Mutating a nanobody against a ParE-like toxin domain

The surface covered by this nanobody spanned two helices of the target, a neighbouring strand and the N-terminus. It combined aromatic and small hydrophobic side chains with several aspartates and a few basic residues. The target was a type II toxin-antitoxin system ParE-like toxin domain-containing protein from Nitrososphaerota incertae sedis, and the sequence used may be just one domain of it.

Target sequence: MWDADFDNLFRRQYKRLDSQLQKRVDDAVAEIVGSEDPTKLGEQKRGHLKHFYAYDLGRQYRIIYNISYNTKTIIFSNVGSHKQVYGKD

Starting nanobody, 118 residues: QVKLEESGGGLVQAGGSLRLSCAASGRTSVIQRIGWFRQTPGKERELVAAIKSRTGSTHYADSVKGRFTISRDNAKSTVYLQMNSLKPEDTAVYYCAAKGFLKEYDYWGPGTQVTVSS

Folding the sequences together gives this model.
């Protein structure tokens, strides 16, 4: 059981999504925070972002999150299309 | 979608007790919190008590602390509001509402009347 923390950027990106994608994000967040092992729900990123995971929302949209074990919190950083999420990645 | 239905309202004498129930159905996994709100005519709805669905953490308005208790039964997808030491100023329509992680309270029940007579 995990708490959730959302970056301001994540919140802005979420608001720009259409309602169907917002529902997918809502379900994904619930799945991630309710999981025993949230690292199994996303693809681990590489390089300097290796502490982040990407949850596939379908249609090339994804959620970027990391896990704070000290606070037992999932930190949601980005949501959007591949270009919007990975930027410099 | 999330659907909420309240029950347990009614008429009670001051000093008495009532227990309200809020049954949740549908996409209940997306709910972060369930809250009880109340509204008197001509006033805005006010939050009375809330509970986080996953952790059970609670919050109470100052006006009801020590008198009201919010609790949950996850097996029944039901949240309860135990109201003790009721006062005439507790008279209101009580609403159950749910909020997701990224949204405000978006899902509302139809409300149940609580009337506390002096």
């Amino acid at each position: 059981m995990w708490d959730a923390d959302f970056d301001n950027l994540f919140r802005r990106q979420y608001k720009r999504l259409d309602s169907q994608l917002q529902k997918r994000v809502d379900d994904a967040v619930a799945e991630i925070v309710g999981s025993e092992d949230p690292t199994k729900l996303g693809e681990q990123k590489r390089g300097h972002l290796k502490h982040f995971y990407a949850y596939d929302l379908g249609r090339q949209y994804r959620i970027i999150y990391n896990i704070s074990y000290n606070t037992k919190t999932i930190i949601f950083s980005n949501v959007g299309s591949h270009k919007q999420v990975y930027g410099k990645d | 979608q999330v659907k909420l239905e309240e029950s347990g309202g009614g008429l009670v004498q001051a000093g008495g007790s009532l227990r309200l129930s809020c049954a949740a159905s549908g996409r209940t996994s997306v709910i972060q919190r369930i809250g009880w709100f109340r509204q008197t005519p001509g006033k805005e709805r006010e939050l009375v008590a809330a509970i986080k669905s996953r952790t059970g953490s609670t919050h109470y308005a100052d006006s009801v602390k020590g008198r009201f208790t919010i609790s949950r039964d996850n097996a029944k997808s039901t949240v309860y509001l135990q109201m003790n030491s009721l006062k005439p100023e507790d008279t209101a329509v009580y609403y159950c509402a749910a909020k997701g992680f990224l949204k405000e309270y978006d899902y509302w029940g139809p409300g149940t009347q609580v009337t506390v007579s002096s």

All structures and outcomes described here were computed from a structural model, so they are plausible predictions that no measurement has checked. Numbering runs sequentially along each chain and follows no antibody scheme.

At the start, binder R27 in CDR1 formed a salt bridge with target D27 and a hydrogen bond to the backbone of K23, while binder V30 rested on target D26 and D27. In CDR2, R54 lay against target M1 and hydrogen-bonded to the backbone of target A30. In CDR3, F101 and L102 covered hydrophobic surface, and K103 lay along target Y14 and paired with D26. Each trial made one mutation in the current lead, meaning the best design up to that point.

Trial 1 made S29Q in CDR1, which, per the model, probably did not alter affinity. The serine had only grazed target A30, whereas the longer glutamine hydrogen-bonded to target D27. A surface hydrogen bond competes with water, which may be why it brought no clear gain. The starting design remained the current lead.

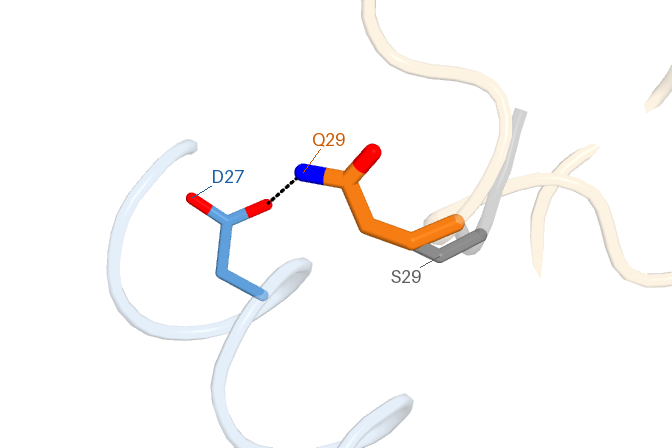
S29Q beside target D27, with the old side chain in gray, the new one in orange and the target in blue. These views use one predicted model apiece and draw its polar contacts as dashes; the text counts only contacts that most of the models share.

Trial 2, L102F in CDR3, was predicted to be harmful for binding and was dropped. The leucine had nestled against three target aromatics, F6, F10 and Y14. The phenylalanine variant could not be placed reliably, so its contacts were unknown, but a larger, rigid ring may have fitted poorly there.

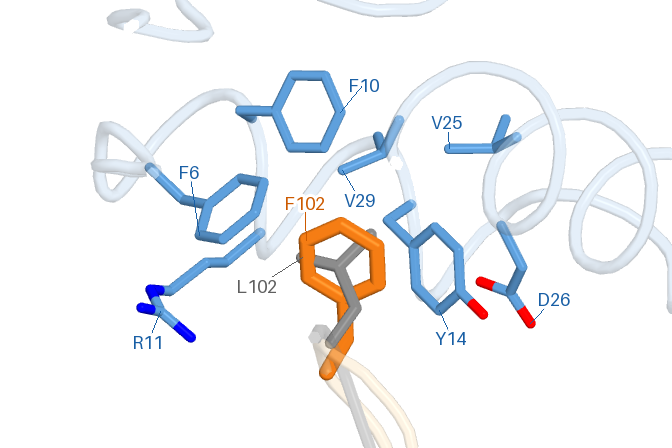
L102F with target F6, F10, R11, Y14, V25, D26 and V29.

Trial 3 made F101L, in terms of predicted binding a large step backward from the current lead. The phenylalanine had covered target F6, V29, A30 and V33, linking strand and helix. With leucine the model found no dependable binding arrangement, suggesting that this patch needed the broad face of a ring. F101 stayed.

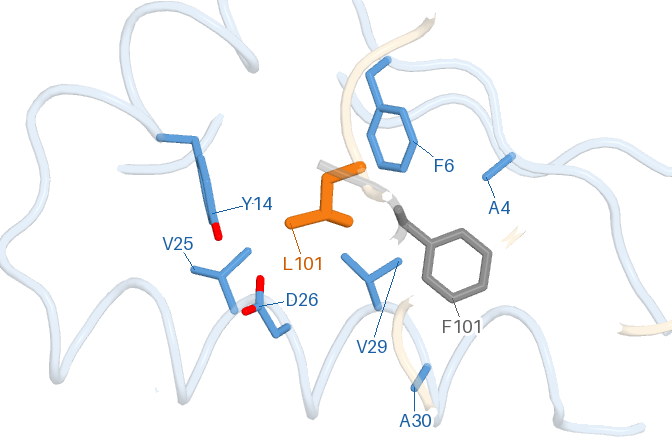
F101L with target residues including A4, F6, V29 and A30.

In trial 4, T55I in CDR2 gave a binder predicted to be tighter than the current lead. Threonine had scarcely reached target D3, while isoleucine packed against it. Even a charged residue offers carbon atoms to pack on, and this contact apparently outweighed the loss of the hydrogen bond from binder R54 to target A30. T55I was carried forward.

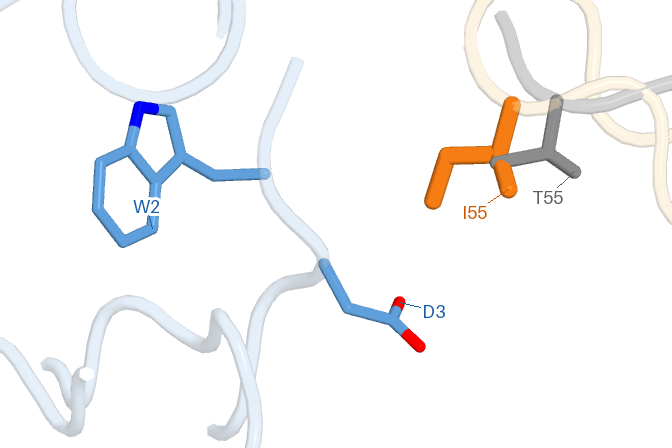
T55I with target W2 and D3.

Trial 5, Q32E in CDR1, seemed to enhance the modelled affinity. Neither glutamine nor glutamate made steady contact with the target, so the contacts did not explain the gain. The mutation was kept, and the current lead became Q32E/T55I.

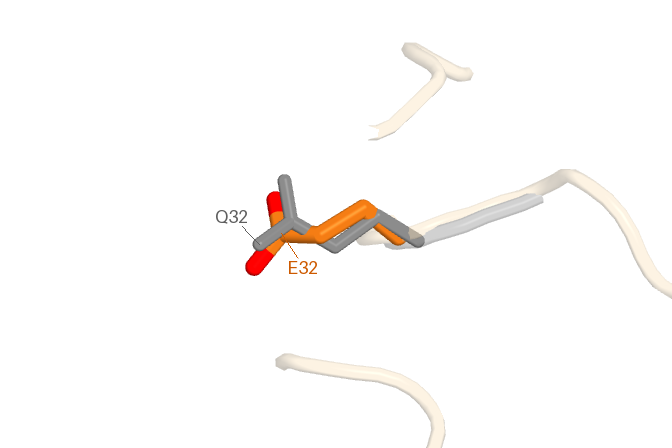
Q32E, with no target residue close enough to be drawn.

Trial 6 made L102N, which, according to the model, probably lowered affinity sharply. Leucine had given target F6, F10 and Y14 a nonpolar partner, and the asparagine variant had no trustworthy placement. Burying an amide among those rings would likely cost it hydrogen bonds to water with little in return. L102 stayed.

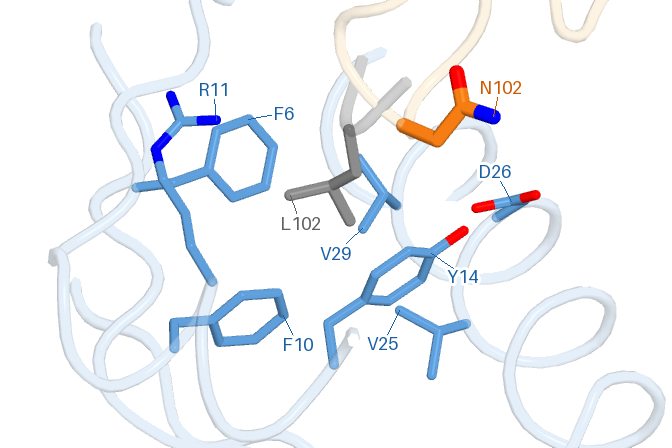
L102N laid onto the earlier design's pose, with target residues including F6, F10 and Y14.

Trial 7, R27S, was computed to harm binding and was not kept. The arginine had lain against target K23, despite their like charges, and formed a salt bridge with target D27. Serine held neither contact. Binder V30 also came off target D26, and a new contact between binder I55 and target M1 evidently did not make up for these losses.

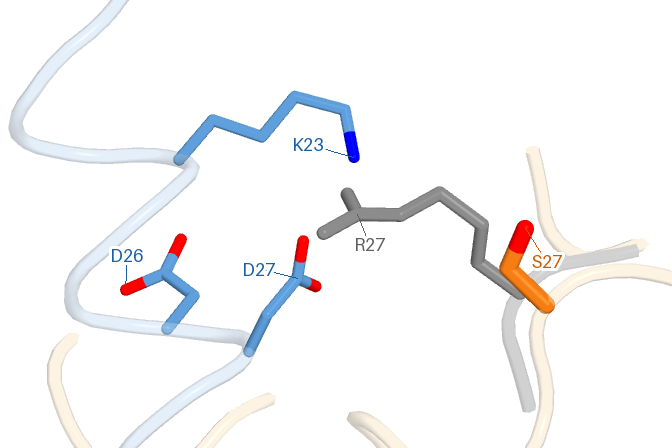
R27S with target K23, D26 and D27.

Trial 8 made I55E, a step back from the current lead in predicted binding. Packing against target D3 gave way to a carboxylate close to that aspartate, and the salt bridge that binder K52 made with D3 in the current lead was lost. Repulsion probably added to the cost of the missing packing. I55 was retained.

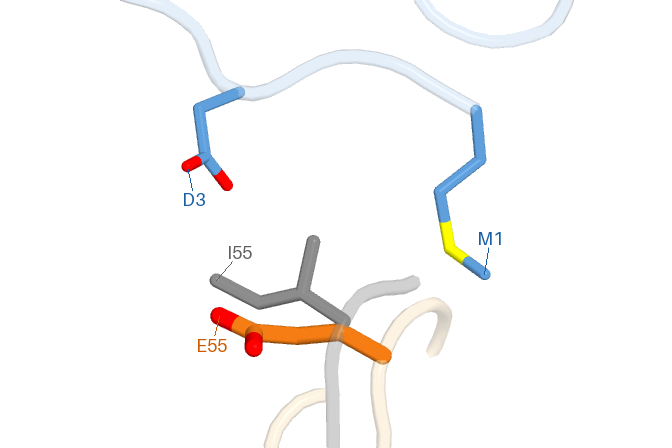
I55E with target M1 and D3.

In trial 9, K103M gave a binder expected to be looser than the current lead, and it was set aside. The lysine had formed a salt bridge with target D26, whereas methionine only brushed target Y14 and D26. Methionine is nearly as long as lysine but neutral, so the charge was probably what mattered.

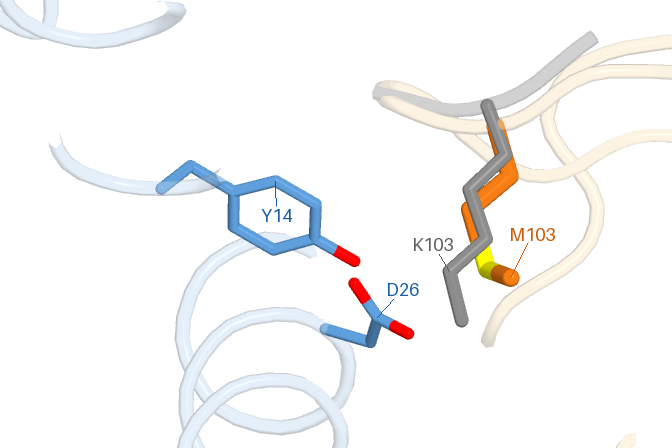
K103M with target Y14 and D26.

Trial 10, F101W, appeared to diminish predicted affinity and was discarded. In the current lead, phenylalanine touched target A4, F6, V29 and V33. Tryptophan kept the last three but lost A4, and binder K52 lost its salt bridge with target D3. The bulkier double ring may have nudged the nanobody out of register.

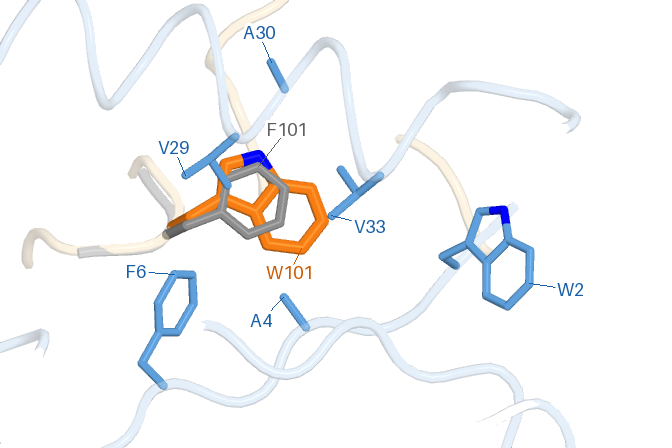
F101W with target W2, A4, F6, V29, A30 and V33.

Trial 11 made F101Y, which, per the model, probably boosted affinity. Tyrosine met the same target residues as phenylalanine: A4, F6, V29 and V33. It preserved the single ring and added a hydroxyl, but no new contact accounted for the gain. The current lead became Q32E/T55I/F101Y.

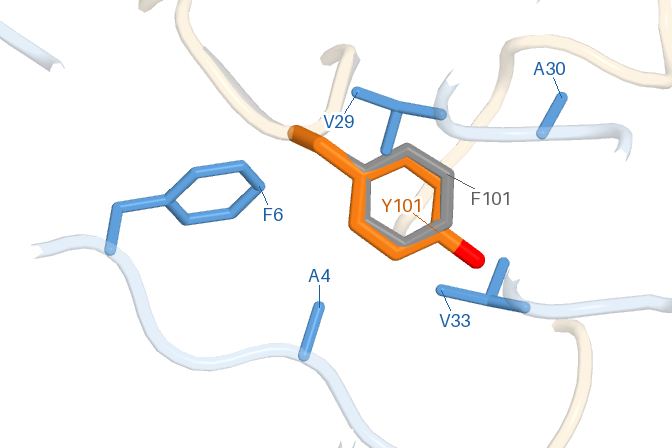
F101Y with target A4, F6, V29, A30 and V33.

Trial 12, S29F, was predicted to be inconsequential for binding and was not adopted. Where serine had barely reached target A30, phenylalanine lay across both D27 and A30. As with glutamine, extra contact brought no clear benefit, suggesting a tolerant position that contributed little.

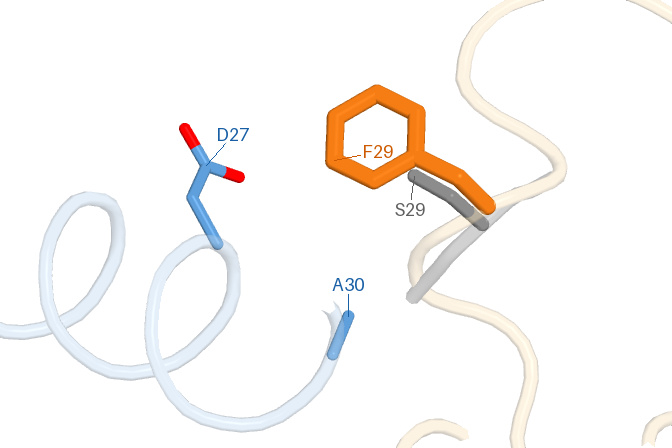
S29F with target D27 and A30.

Trial 13 made V30Y in CDR1, a setback in modelled binding relative to the current lead. Valine had rested on target D26. Tyrosine spread over target D26, D27 and A30 and hydrogen-bonded to D27, but the bond from binder R54 to the A30 backbone, present again in the current lead, was lost. The large ring may have disturbed more than it added, and V30 stayed.

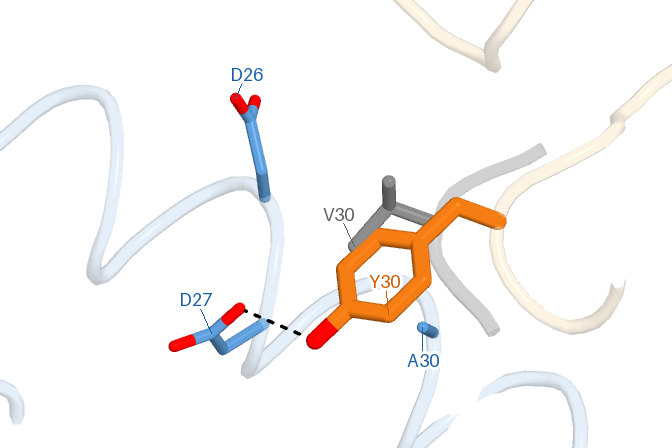
V30Y with target D26, D27 and A30.

In trial 14, K52V in CDR2 gave a binder predicted to be far looser than the current lead. The lysine's salt bridge with target D3 vanished, valine made no lasting contact, and binder I55 also lost its hold on D3. The lysine, which was retained, probably both matched the charge and helped seat CDR2 against the strand.

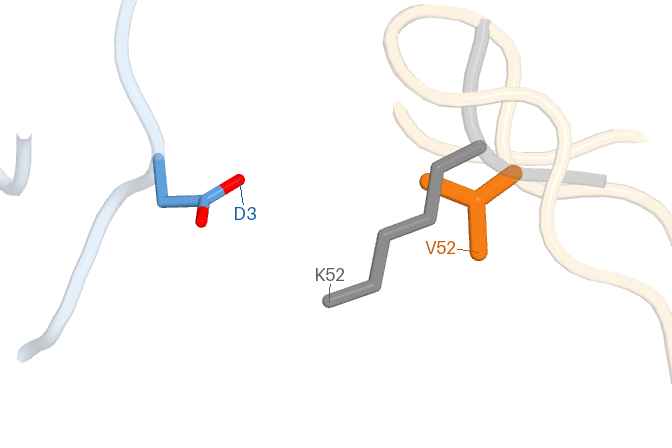
K52V with target D3.

Trial 15, I55L, seemed to leave the computed affinity intact. Leucine packed on target D3 as isoleucine had and also reached target M1, while binder V30 gained contact with target D27. The two equally sized hydrophobic side chains appeared interchangeable here, and the current lead kept I55.

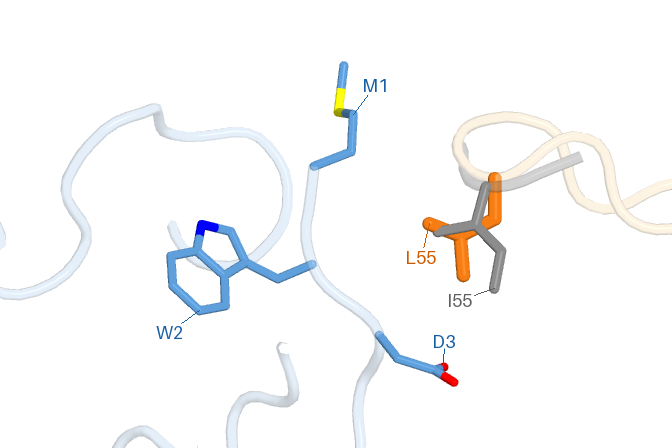
I55L with target M1, W2 and D3.

Trial 16 made R54I, which the model indicated probably lowered affinity a great deal. Arginine had packed on target M1 and V33 and hydrogen-bonded to the backbone of target A30. Isoleucine, shorter and with no side-chain donor, kept only M1. New contacts from binder V30 to target D27 and binder Y101 to target A30 apparently could not compensate, so R54 stayed.

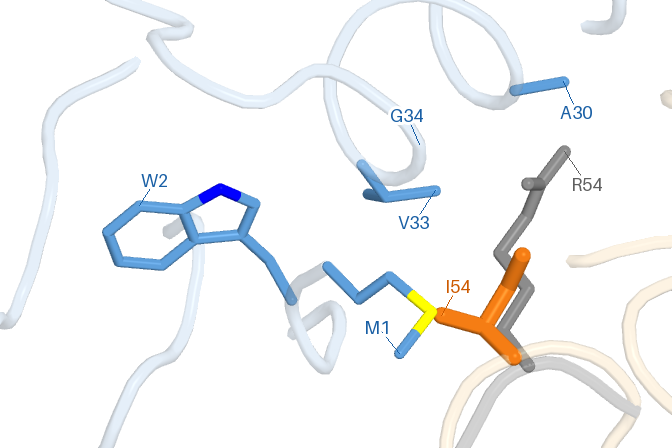
R54I with target M1, W2, A30, V33 and G34.

Trial 17, Y101I, was predicted to be very harmful for binding and was dropped. Tyrosine had spanned target A4, F6, V29 and V33, but the isoleucine variant could not be positioned with confidence. Together with the earlier leucine result, this suggested that hydrophobicity without a flat ring was insufficient here.

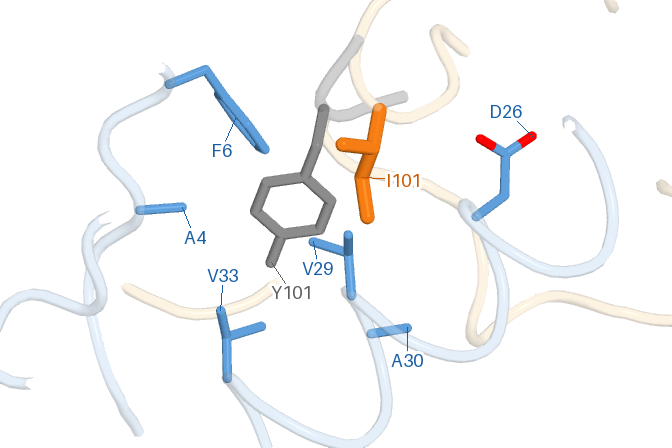
Y101I with target A4, F6, D26, V29, A30 and V33.

Trial 18 made I55S, in terms of predicted binding a large step backward from the current lead. Isoleucine's packing on target D3 disappeared, and serine found no steady partner. Since serine carries no charge, repulsion could not be the whole story at this position, and nonpolar bulk seemed to be the requirement. I55 was kept.

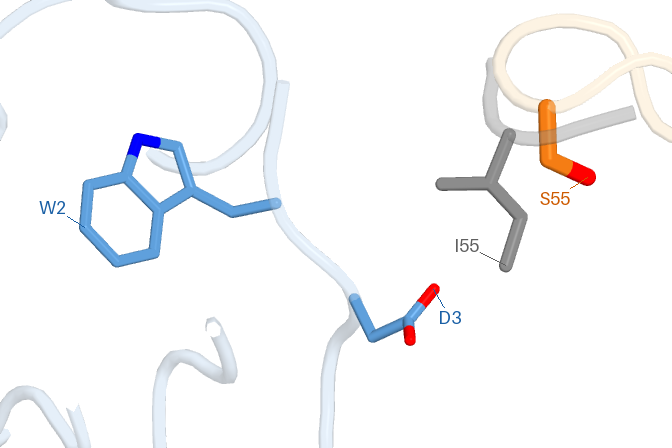
I55S with target W2 and D3.

In trial 19, Y101N gave a binder expected to be much looser than the current lead, which therefore stood. Asparagine still touched target F6 and V29 but lost A4 and V33. Binder R54 lost its hydrogen bond to target A30, although binder I55 gained contact with target W2. A small polar side chain probably covered too little of the hydrophobic patch.

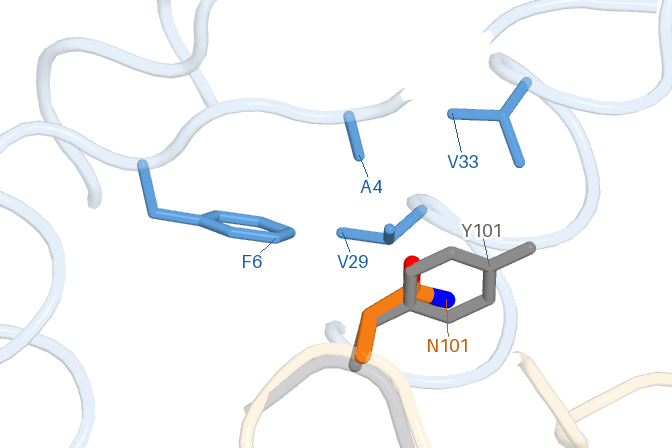
Y101N with target A4, F6, V29 and V33.

The best design overall was Q32E/T55I/F101Y. It was predicted to bind far better than the starting nanobody, and its interface was modelled with confidence.

Final sequence: QVKLEESGGGLVQAGGSLRLSCAASGRTSVIERIGWFRQTPGKERELVAAIKSRIGSTHYADSVKGRFTISRDNAKSTVYLQMNSLKPEDTAVYYCAAKGYLKEYDYWGPGTQVTVSS

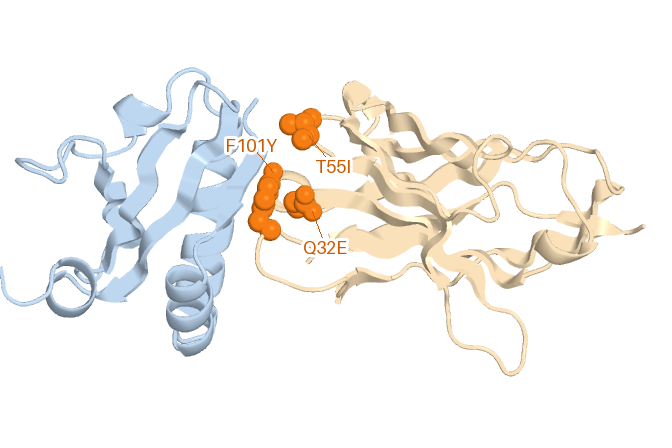
The whole final complex, with the target in pale blue, the binder in pale orange and the Q32E/T55I/F101Y side chains as orange spheres.

Taken together, the predictions favored a binder that covered the target's hydrophobic surface with closely fitting CDR3 side chains. Binder position 101 needed a single aromatic ring over target A4, F6, V29 and V33, with tyrosine best and phenylalanine next. At binder position 102, leucine suited target F6, F10 and Y14 better than either a ring or an amide.

Around that patch, the predictions favored a positive partner for each of three target aspartates: binder R27 for D27, K103 for D26 and especially K52 for D3. They also favored binder R54, which reached the backbone of target A30, and isoleucine or leucine at binder position 55. Glutamate was preferred to glutamine at binder position 32 for reasons that stayed unclear, particularly as it ended up near the like charge of target D3.

The changes to avoid in the binder, by these predictions, were removing those positive side chains, placing a small polar or acidic residue at 55, placing an aliphatic, small polar or oversized residue at 101, and enlarging V30 to tyrosine. Position 29 accepted larger side chains without benefit, so added contact alone was a poor guide to predicted binding.